# Nanobody substitutions against a death-on-curing family toxin

The target is a Helicobacter type II toxin-antitoxin system toxin of the death-on-curing family, possibly a single domain of it.

Target sequence: MIYINIGEVIDIHNEILELTGGLKGINPTSIGYLGSVLEHIKNDDYYPTFESKMAHLFFSCVKFHPFPDGNKRTAVYLCMHFFFINEKEIIDKLEEKLEKLVLDVAEDKISKDELRTIFKNFSIKVNQKYENKNTHNTTAHKRL

Starting nanobody, numbered sequentially like the target: EVQLVESGGGLVQAGGSLRLSCVASGIDLSDTTLAWYRQPPGNERDWVATIRGDKTDYADSVKGRFTVSRDNAKNTLYLQMNSLEPEDTATYYCWDKYIDIWGQGTLVTVSS

In silico complex, binder last:
């Protein structure tokens, strides 16, 4: 297992701000919490699986709000990076799926337990979607 | 391969009941957000019901008649449909929100 350090998180955030703009800076207390999370997920007794480590890290980045801007986008790219450096097989359109997911985490619609199952499923390559054989109905998004 | 497969559709008389199943392969449905949608002939897909963890929600047109549930051991989503009406005639689809995949559908026809 290859782990991310806090410097890499800050680097990812800085790259996002270069692309999107927004307020620079760091919340010192929140960044300290995130640094502790990065160490805690190394303990397999508490976080035994890749998805349990990723769920805790993703959730914490969103909820601790370590930056003035770009916290949700940073969480998305942090997750993609963690998948990549550990050579995980990934679902098609992972970034788009993470963008939906991060909004729901920020709105308290998803627990860490749900995130573990979602991240487990995101480590599975999907070759074909049934939605492509029928009309895609936009009303699908009203009640979720 | 990842799939959602619906079954349990068929022809039923008004007032009758059916139970639809959606079996997943290649993904774990436990604790995830899942939904049933239906597409009446010649119409758009309409939302029917959602299950998120232990929470359920229903379209007004089916509330009190339909029950969504999940069996984690069988990796299966269910829709119990009671007091069926001709307006319930549609192809019923299951959907996994975060994987963003649909099943192939199962046809329900409710005759008067």
């Amino acid at each position: 297992m290859i782990y991310i350090n806090i410097g890499e998180v800050i680097d990812i955030h800085n790259e996002i701000l270069e692309l999107t703009g927004g307020l620079k800076g760091i919340n010192p207390t929140s960044i300290g919490y995130l640094g502790s999370v990065l160490e805690h997920i190394k303990n397999d007794d508490y976080y035994p699986t890749f998805e349990s480590k990723m769920a805790h890290l993703f959730f914490s980045c969103v909820k601790f709000h370590p930056f003035p801007d770009g916290n949700k986008r940073t969480a998305v790219y942090l997750c993609m990076h963690f998948f990549f450096i550990n050579e995980k097989e990934i679902i098609d359109k992972l970034e788009e799926k993470l963008e939906k997911l991060v909004l729901d985490v920020a709105e308290d619609k998803i627990s860490k337990d749900e995130l573990r199952t979602i991240f487990k499923n995101f480590s599975i390559k999907v070759n074909q979607k049934y939605e492509n054989k029928n009309t895609h109905n936009t009303t699908a998004h009203k009640r979720l | 391969e990842v799939q959602l497969v619906e079954s349990g559709g068929g022809l039923v008389q008004a007032g009758g009941s059916l139970r639809l199943s959606c079996v997943a392969s290649g993904i774990d449905l436990s604790d995830t957000t899942l939904a049933w949608y239906r597409q009446p002939p010649g119409n758009e897909r309409d939302w029917v019901a959602t299950i998120r963890g232990d929470k359920t929600d229903y379209a007004d047109s089916v509330k009190g008649r339909f029950t969504v549930s999940r069996d984690n051991a069988k990796n299966t989503l269910y829709l119990q449909m009671n007091s069926l009406e001709p307006e319930d005639t549609a192809t019923y689809y299951c959907w996994d929100k975060y994987i963003d995949i649909w099943g192939q559908g199962t046809l329900v026809t409710v005759s008067s």

All structures and binding changes described here are computed predictions, not laboratory measurements.

## D28E/G53Y

Binder D28, in CDR1, contacts target T117, pairs with K120 and makes a backbone hydrogen bond to N121, while G53 in CDR2 grazes target E114. The mutant is predicted to bind less strongly than the starting design, which remains the working design. E28 keeps the K120 and N121 interactions but leaves T117, and Y53 reaches target S111 and E114. These contacts do not readily explain the decline.

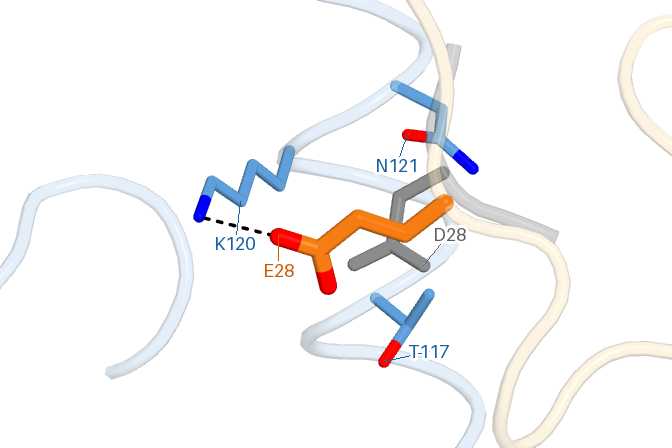
D28E beside target T117, K120 and N121, with the old side chain gray, the new one orange and target residues blue. In every panel, a dashed line is a polar contact in that particular model; the text follows the consensus of the predictions, so the two can differ.

## D28R/R52K

D28R reverses the charge facing target K120, and R52K shortens a CDR2 residue that lies against target K109 and hydrogen-bonds to its backbone. Predicted affinity falls sharply, and no reliable complex emerges. Repulsion between binder R28 and target K120 is plausible, though R52K may contribute.

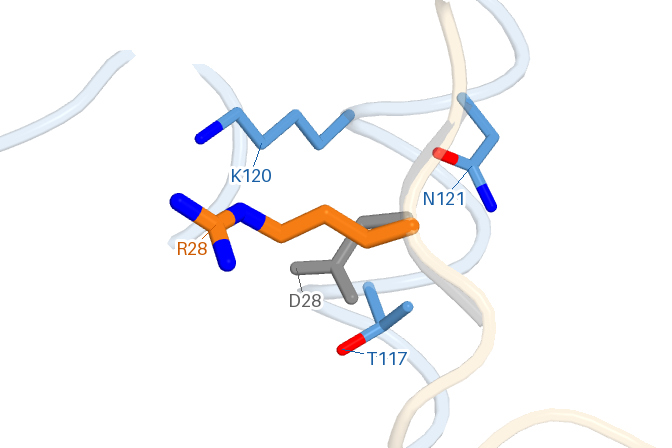
D28R with target T117, K120 and N121.

## T32D/D100E

Binder T32 in CDR1 rests on target T117, and D100 in CDR3 only brushes target K97. The modelled interaction suffers. E100 forms salt bridges with target K97 and K100, but D32 leaves T117 and merely skims I118 and N121. A carboxylate may be poorly suited to this partly nonpolar helical surface.

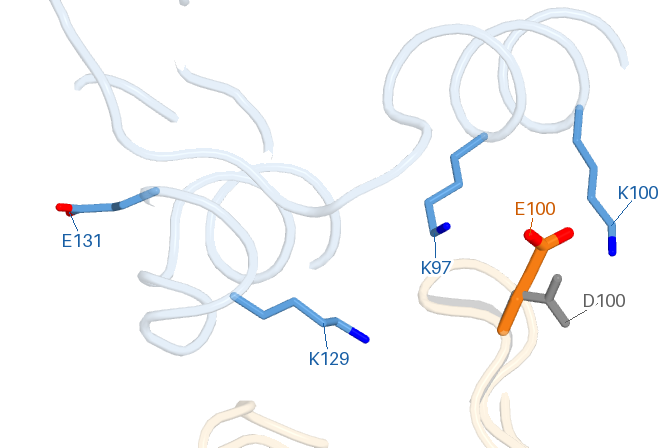
D100E with target K97, K100, K129 and E131.

## K97R/Y98K

In CDR3, binder K97 pairs with target D104 and touches L144. Binder Y98 nestles among target L101, D104, I110, I118 and F122, hydrogen-bonding to D104. This mutant is expected to be much the weaker binder and has no dependable pose. Exchanging an aromatic ring for a charge in such hydrophobic surroundings is the likelier cause.

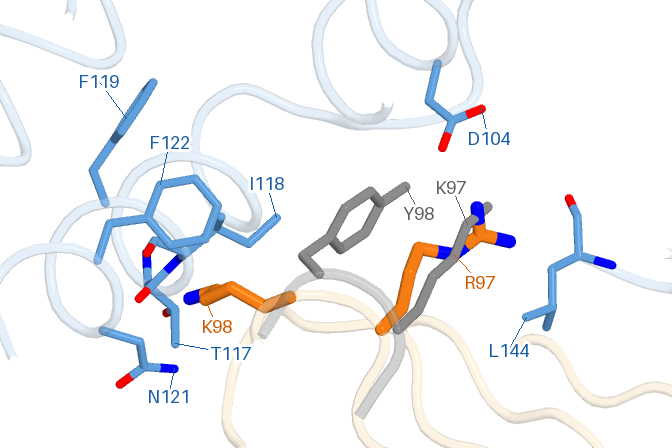
Y98K/K97R laid onto the earlier pose, with target D104, T117, I118, F119, N121, F122 and L144.

## Y98H/D100S

Histidine replaces the tyrosine in the target's hydrophobic pocket, and serine replaces the aspartate near target K97. The prediction classes the mutant as strongly affinity-reducing, with its placement unresolved. Histidine, smaller and more polar, probably fills the pocket poorly, although D100S is not tested separately.

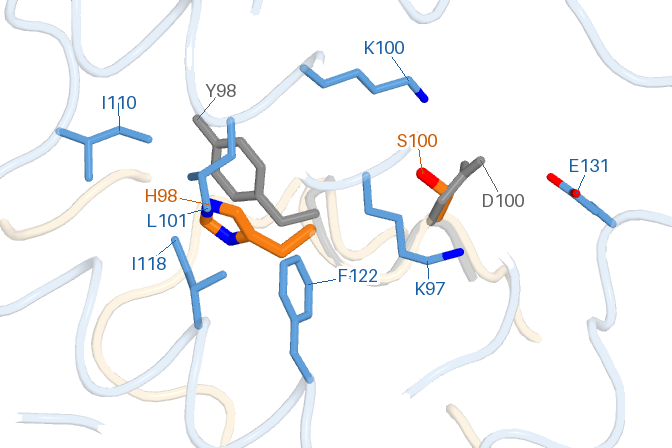
Y98H/D100S laid onto the earlier pose, with target K97, K100, L101, I110, I118, F122 and E131.

## T33S/R52H

Binder T33 in CDR1 lightly touches target E114 and L144, and R52 lies along target K109. The mutant is predicted to bind less strongly than the working design. S33 has no lasting contact, and H52 keeps the hydrogen bond to the K109 backbone without the packing. Binder D28 and T32 also lose their links to target K120 and T117, respectively, suggesting that CDR1 loosens.

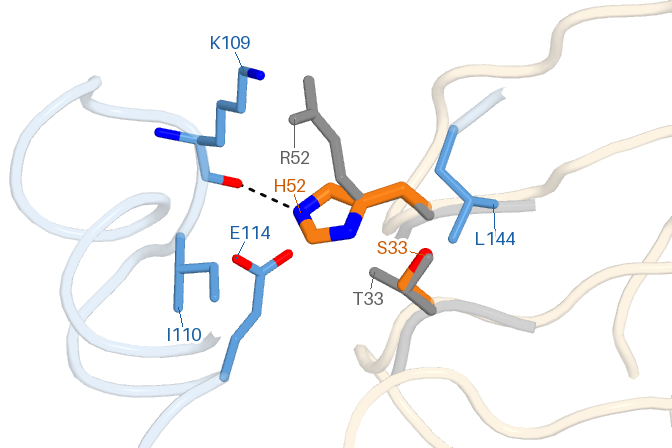
R52H/T33S with target K109, I110, E114 and L144.

## T32V/D100W

T32V swaps a hydroxyl for a methyl beside target T117, and D100W enlarges a residue that hardly reaches target K97. Computed affinity drops steeply. V32 contacts target E114 and T117, and W100 spreads over target K93, E96 and K97. However, binder Y98 loses target F122, and binder K97 approaches the like-charged target K100. The bulky indole may displace CDR3.

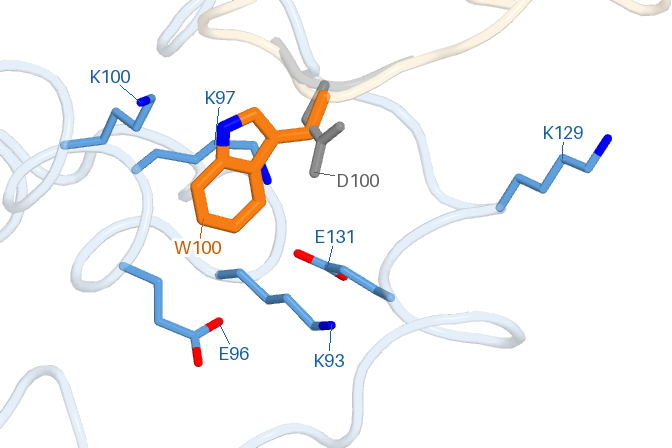
D100W with target K93, E96, K97, K100, K129 and E131.

## T32V/T50F

The same substitution beside target T117 now accompanies a change to binder T50, a CDR2 residue touching target L144. The predicted interaction benefits, and the mutant becomes the working design. V32 again contacts E114 and T117, while F50 lies against target R143 and L144. Binder Y37, W47 and R52 gain contacts with target T138, H141 and the R143 backbone, respectively. The aromatic ring may help settle the target's C-terminal tail, but neither substitution is isolated.

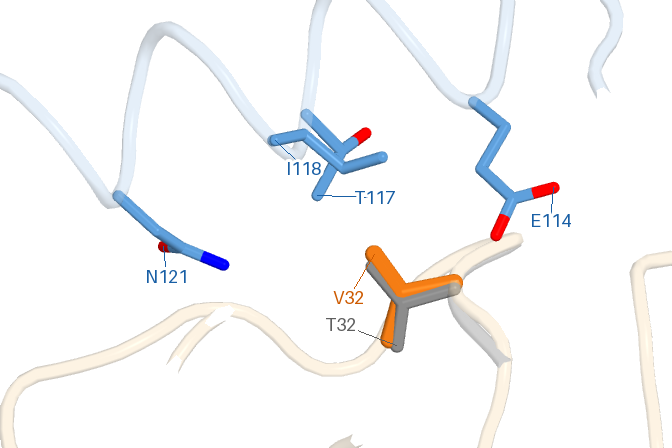
T32V with target E114, T117, I118 and N121.

## D28P/D100L

Binder D28 still engages target T117, K120 and N121, whereas D100 now grazes target Q128. The mutant is modelled as a far weaker binder, without a trustworthy pose. Proline cannot form the salt bridge and constrains the backbone, which may disrupt CDR1. The share due to D100L is unknown.

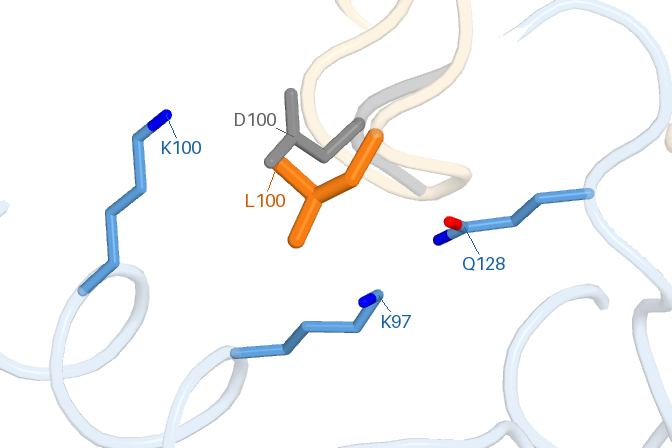
D100L laid onto the earlier pose, with target K97, K100 and Q128.

## G26A/Y98L

Binder G26 in CDR1 skims target I124, and Y98 occupies the pocket beside target D104. The computed effect is strongly affinity-reducing, and no convincing arrangement is found. Leucine lacks both the flat ring and the hydroxyl, so hydrophobicity alone may be insufficient. Losing glycine's flexibility could also matter.

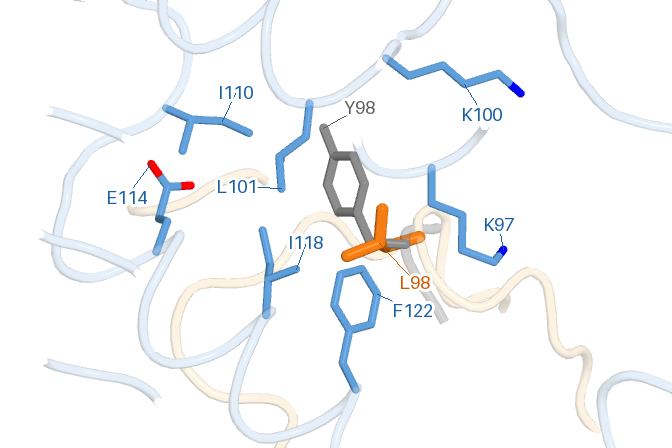
Y98L with target K97, K100, L101, I110, E114, I118 and F122.

## I99V/I101L

In CDR3, binder I99 contacts target I91, N121, F122 and V126, and I101 contacts target Q128. The mutant is predicted to bind more strongly and becomes the working design, retaining T32V/T50F. V99 keeps only I91 and N121, and binder L101 has no persistent target contact. The contacts do not explain the gain, which cannot be assigned to either substitution.

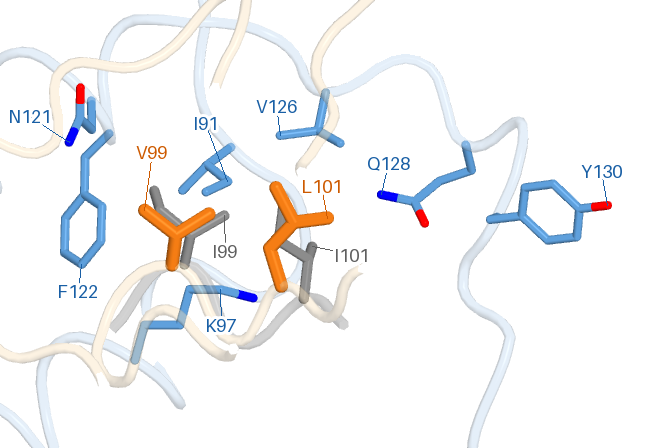
I99V/I101L with target I91, K97, N121, F122, V126, Q128 and Y130.

## R52P/Y58H

Binder R52 spans target K109 and the R143 backbone, while Y58, also in CDR2, has no stable target contact. Expected affinity falls. Neither new residue engages the target, the binder shifts, and its D57 loses a salt bridge to target R143. Proline's inability to reach across to the tail is a possible cause.

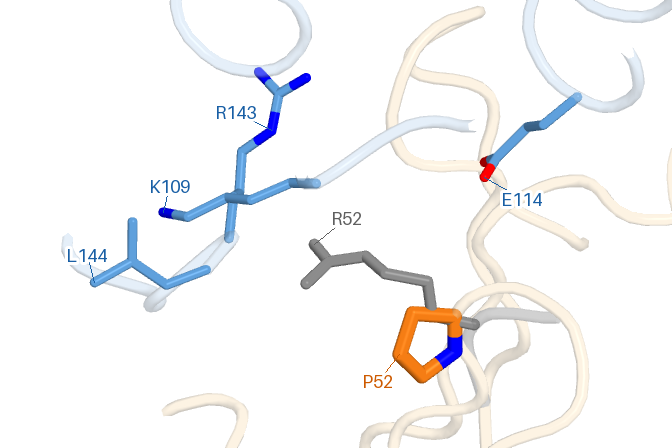
R52P with target K109, E114, R143 and L144.

## G26L/Y98R

Leucine replaces the glycine near target I124, and arginine replaces the pocket tyrosine. The modelled interaction suffers severely, leaving the pose uncertain. Although arginine could in principle pair with target D104, the surrounding nonpolar residues probably disfavor its charge. G26L may add strain.

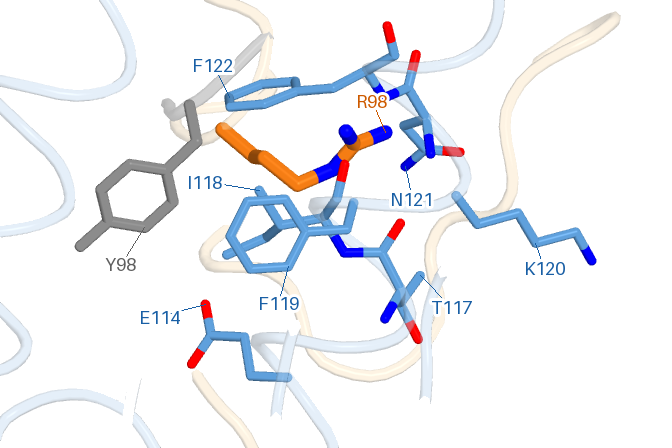
Y98R laid onto the earlier pose, with target E114, T117, I118, F119, K120, N121 and F122.

## R52W/Y98A

These substitutions alter the binder's link between target K109 and R143 and truncate its pocket residue. The mutant is predicted to be much weaker than the working design and cannot be placed reliably. Alanine would leave the pocket largely empty, probably compounding any cost of losing the arginine.

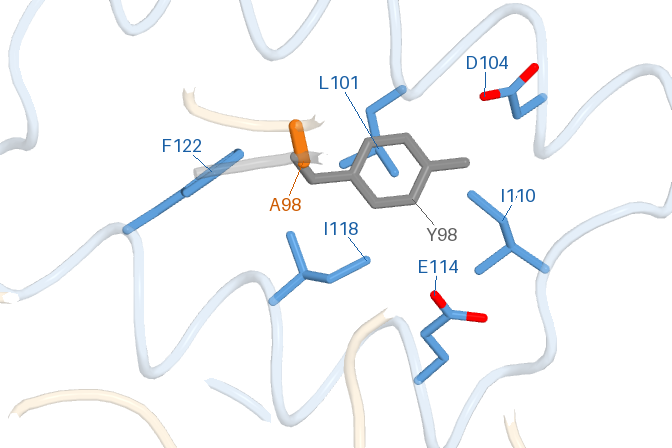
Y98A laid onto the earlier pose, with target L101, D104, I110, E114, I118 and F122.

## D31S/V99A

Binder D31 in CDR1 brushes target D113 and E114, and V99 rests on target I91 and N121. The mutant is computed to be strongly affinity-reducing. S31 stays marginal, A99 only grazes target K97, and binder Y98 loses target F122. Position 99 may need enough bulk to support the neighboring tyrosine.

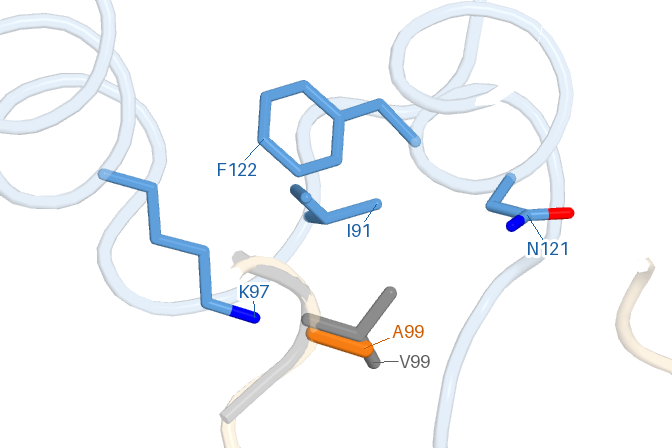
V99A with target I91, K97, N121 and F122.

## V32A/R52K

Binder V32 covers target E114 and T117, and R52 connects target K109 with R143. Binding is predicted to be far weaker than in the working design. A32 scarcely reaches T117, and binder T33 loses its hydrogen bonds to E114. K52 bonds to the K109 backbone and pairs with E114 but releases R143. The new salt bridge apparently cannot offset these losses.

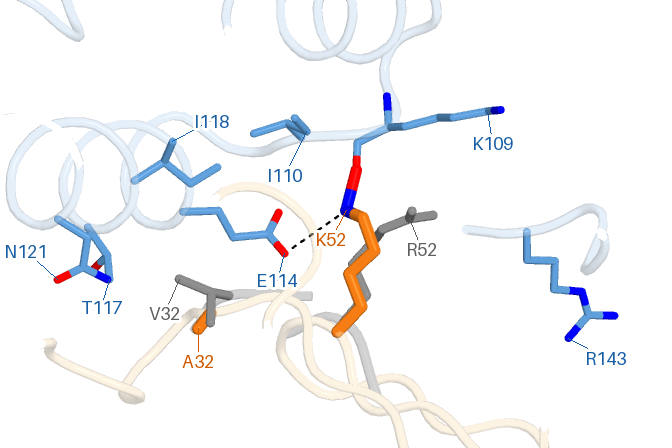
R52K/V32A with target K109, I110, E114, T117, I118, N121 and R143.

## I27V/V32L

Binder I27 in CDR1 touches target N121, and V32 sits against target E114 and T117. Modelled affinity falls markedly. V27 retains N121, but L32 trades E114 for I118, and binder V99 moves from target N121 to V126. Leucine may be too long to sit here without disturbing nearby contacts.

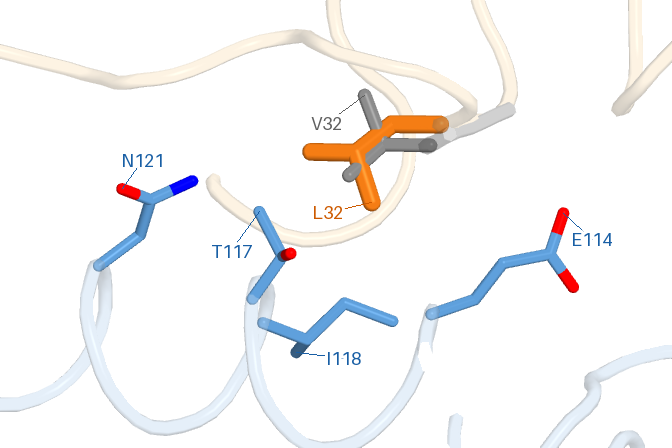
V32L with target E114, T117, I118 and N121.

## D57R/Y98R

Binder D57 in CDR2 pairs with target R143, and Y98 fills the hydrophobic pocket. The predicted interaction suffers greatly, and no credible pose remains. Both substitutions are plausible causes, since one sets arginine against arginine and the other puts charge among nonpolar side chains.

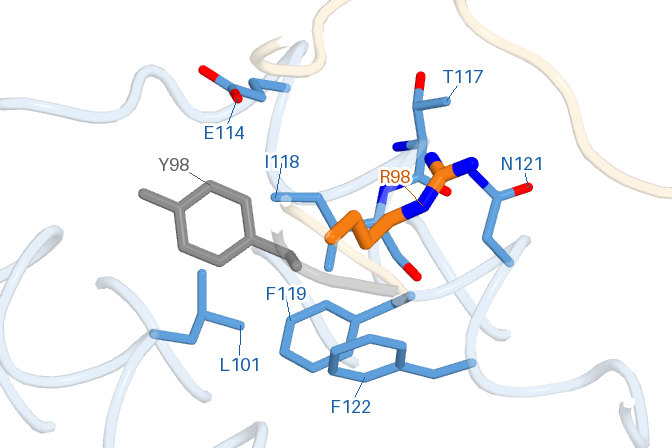
Y98R laid onto the earlier pose, with target L101, E114, T117, I118, F119, N121 and F122.

## The T32V/T50F/I99V/I101L design

The best design carries these four substitutions. It has a confidently modelled interface and is predicted to bind far more strongly than the starting nanobody.

Final sequence: EVQLVESGGGLVQAGGSLRLSCVASGIDLSDVTLAWYRQPPGNERDWVAFIRGDKTDYADSVKGRFTVSRDNAKNTLYLQMNSLEPEDTATYYCWDKYVDLWGQGTLVTVSS

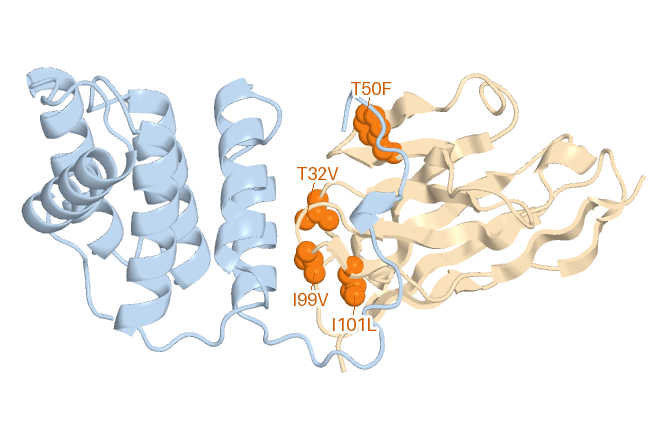
The final complex, with the target pale blue, the binder pale orange and the substituted side chains as orange spheres.

Because substitutions are made in pairs, preferences at single positions remain inferences. The predictions most consistently favor tyrosine at binder position 98, with its ring among target L101, I110, I118 and F122 and a hydrogen bond to D104. Every mutant replacing it loses a reliable pose. Beside it, the favored design has lysine at 97, also facing D104, and a compact branched residue at 99 against target I91 and N121.

In CDR1, the predictions favor aspartate at 28 opposite target K120, valine at 32 over E114 and T117, and threonine at 33 bonding to E114. Toward the target's tail, they favor phenylalanine at 50 against R143 and L144, arginine at 52 spanning K109 and R143, and aspartate at 57 pairing with R143.

The predictions argue against positive charge facing target K120 or R143, proline at binder 28 or 52, alanine at 99, and aspartate, alanine or leucine at 32. No mutant altering binder D100 improves, even when it adds salt bridges or packing, so extra peripheral contacts appear less valuable than a well-seated Y98 and CDR1.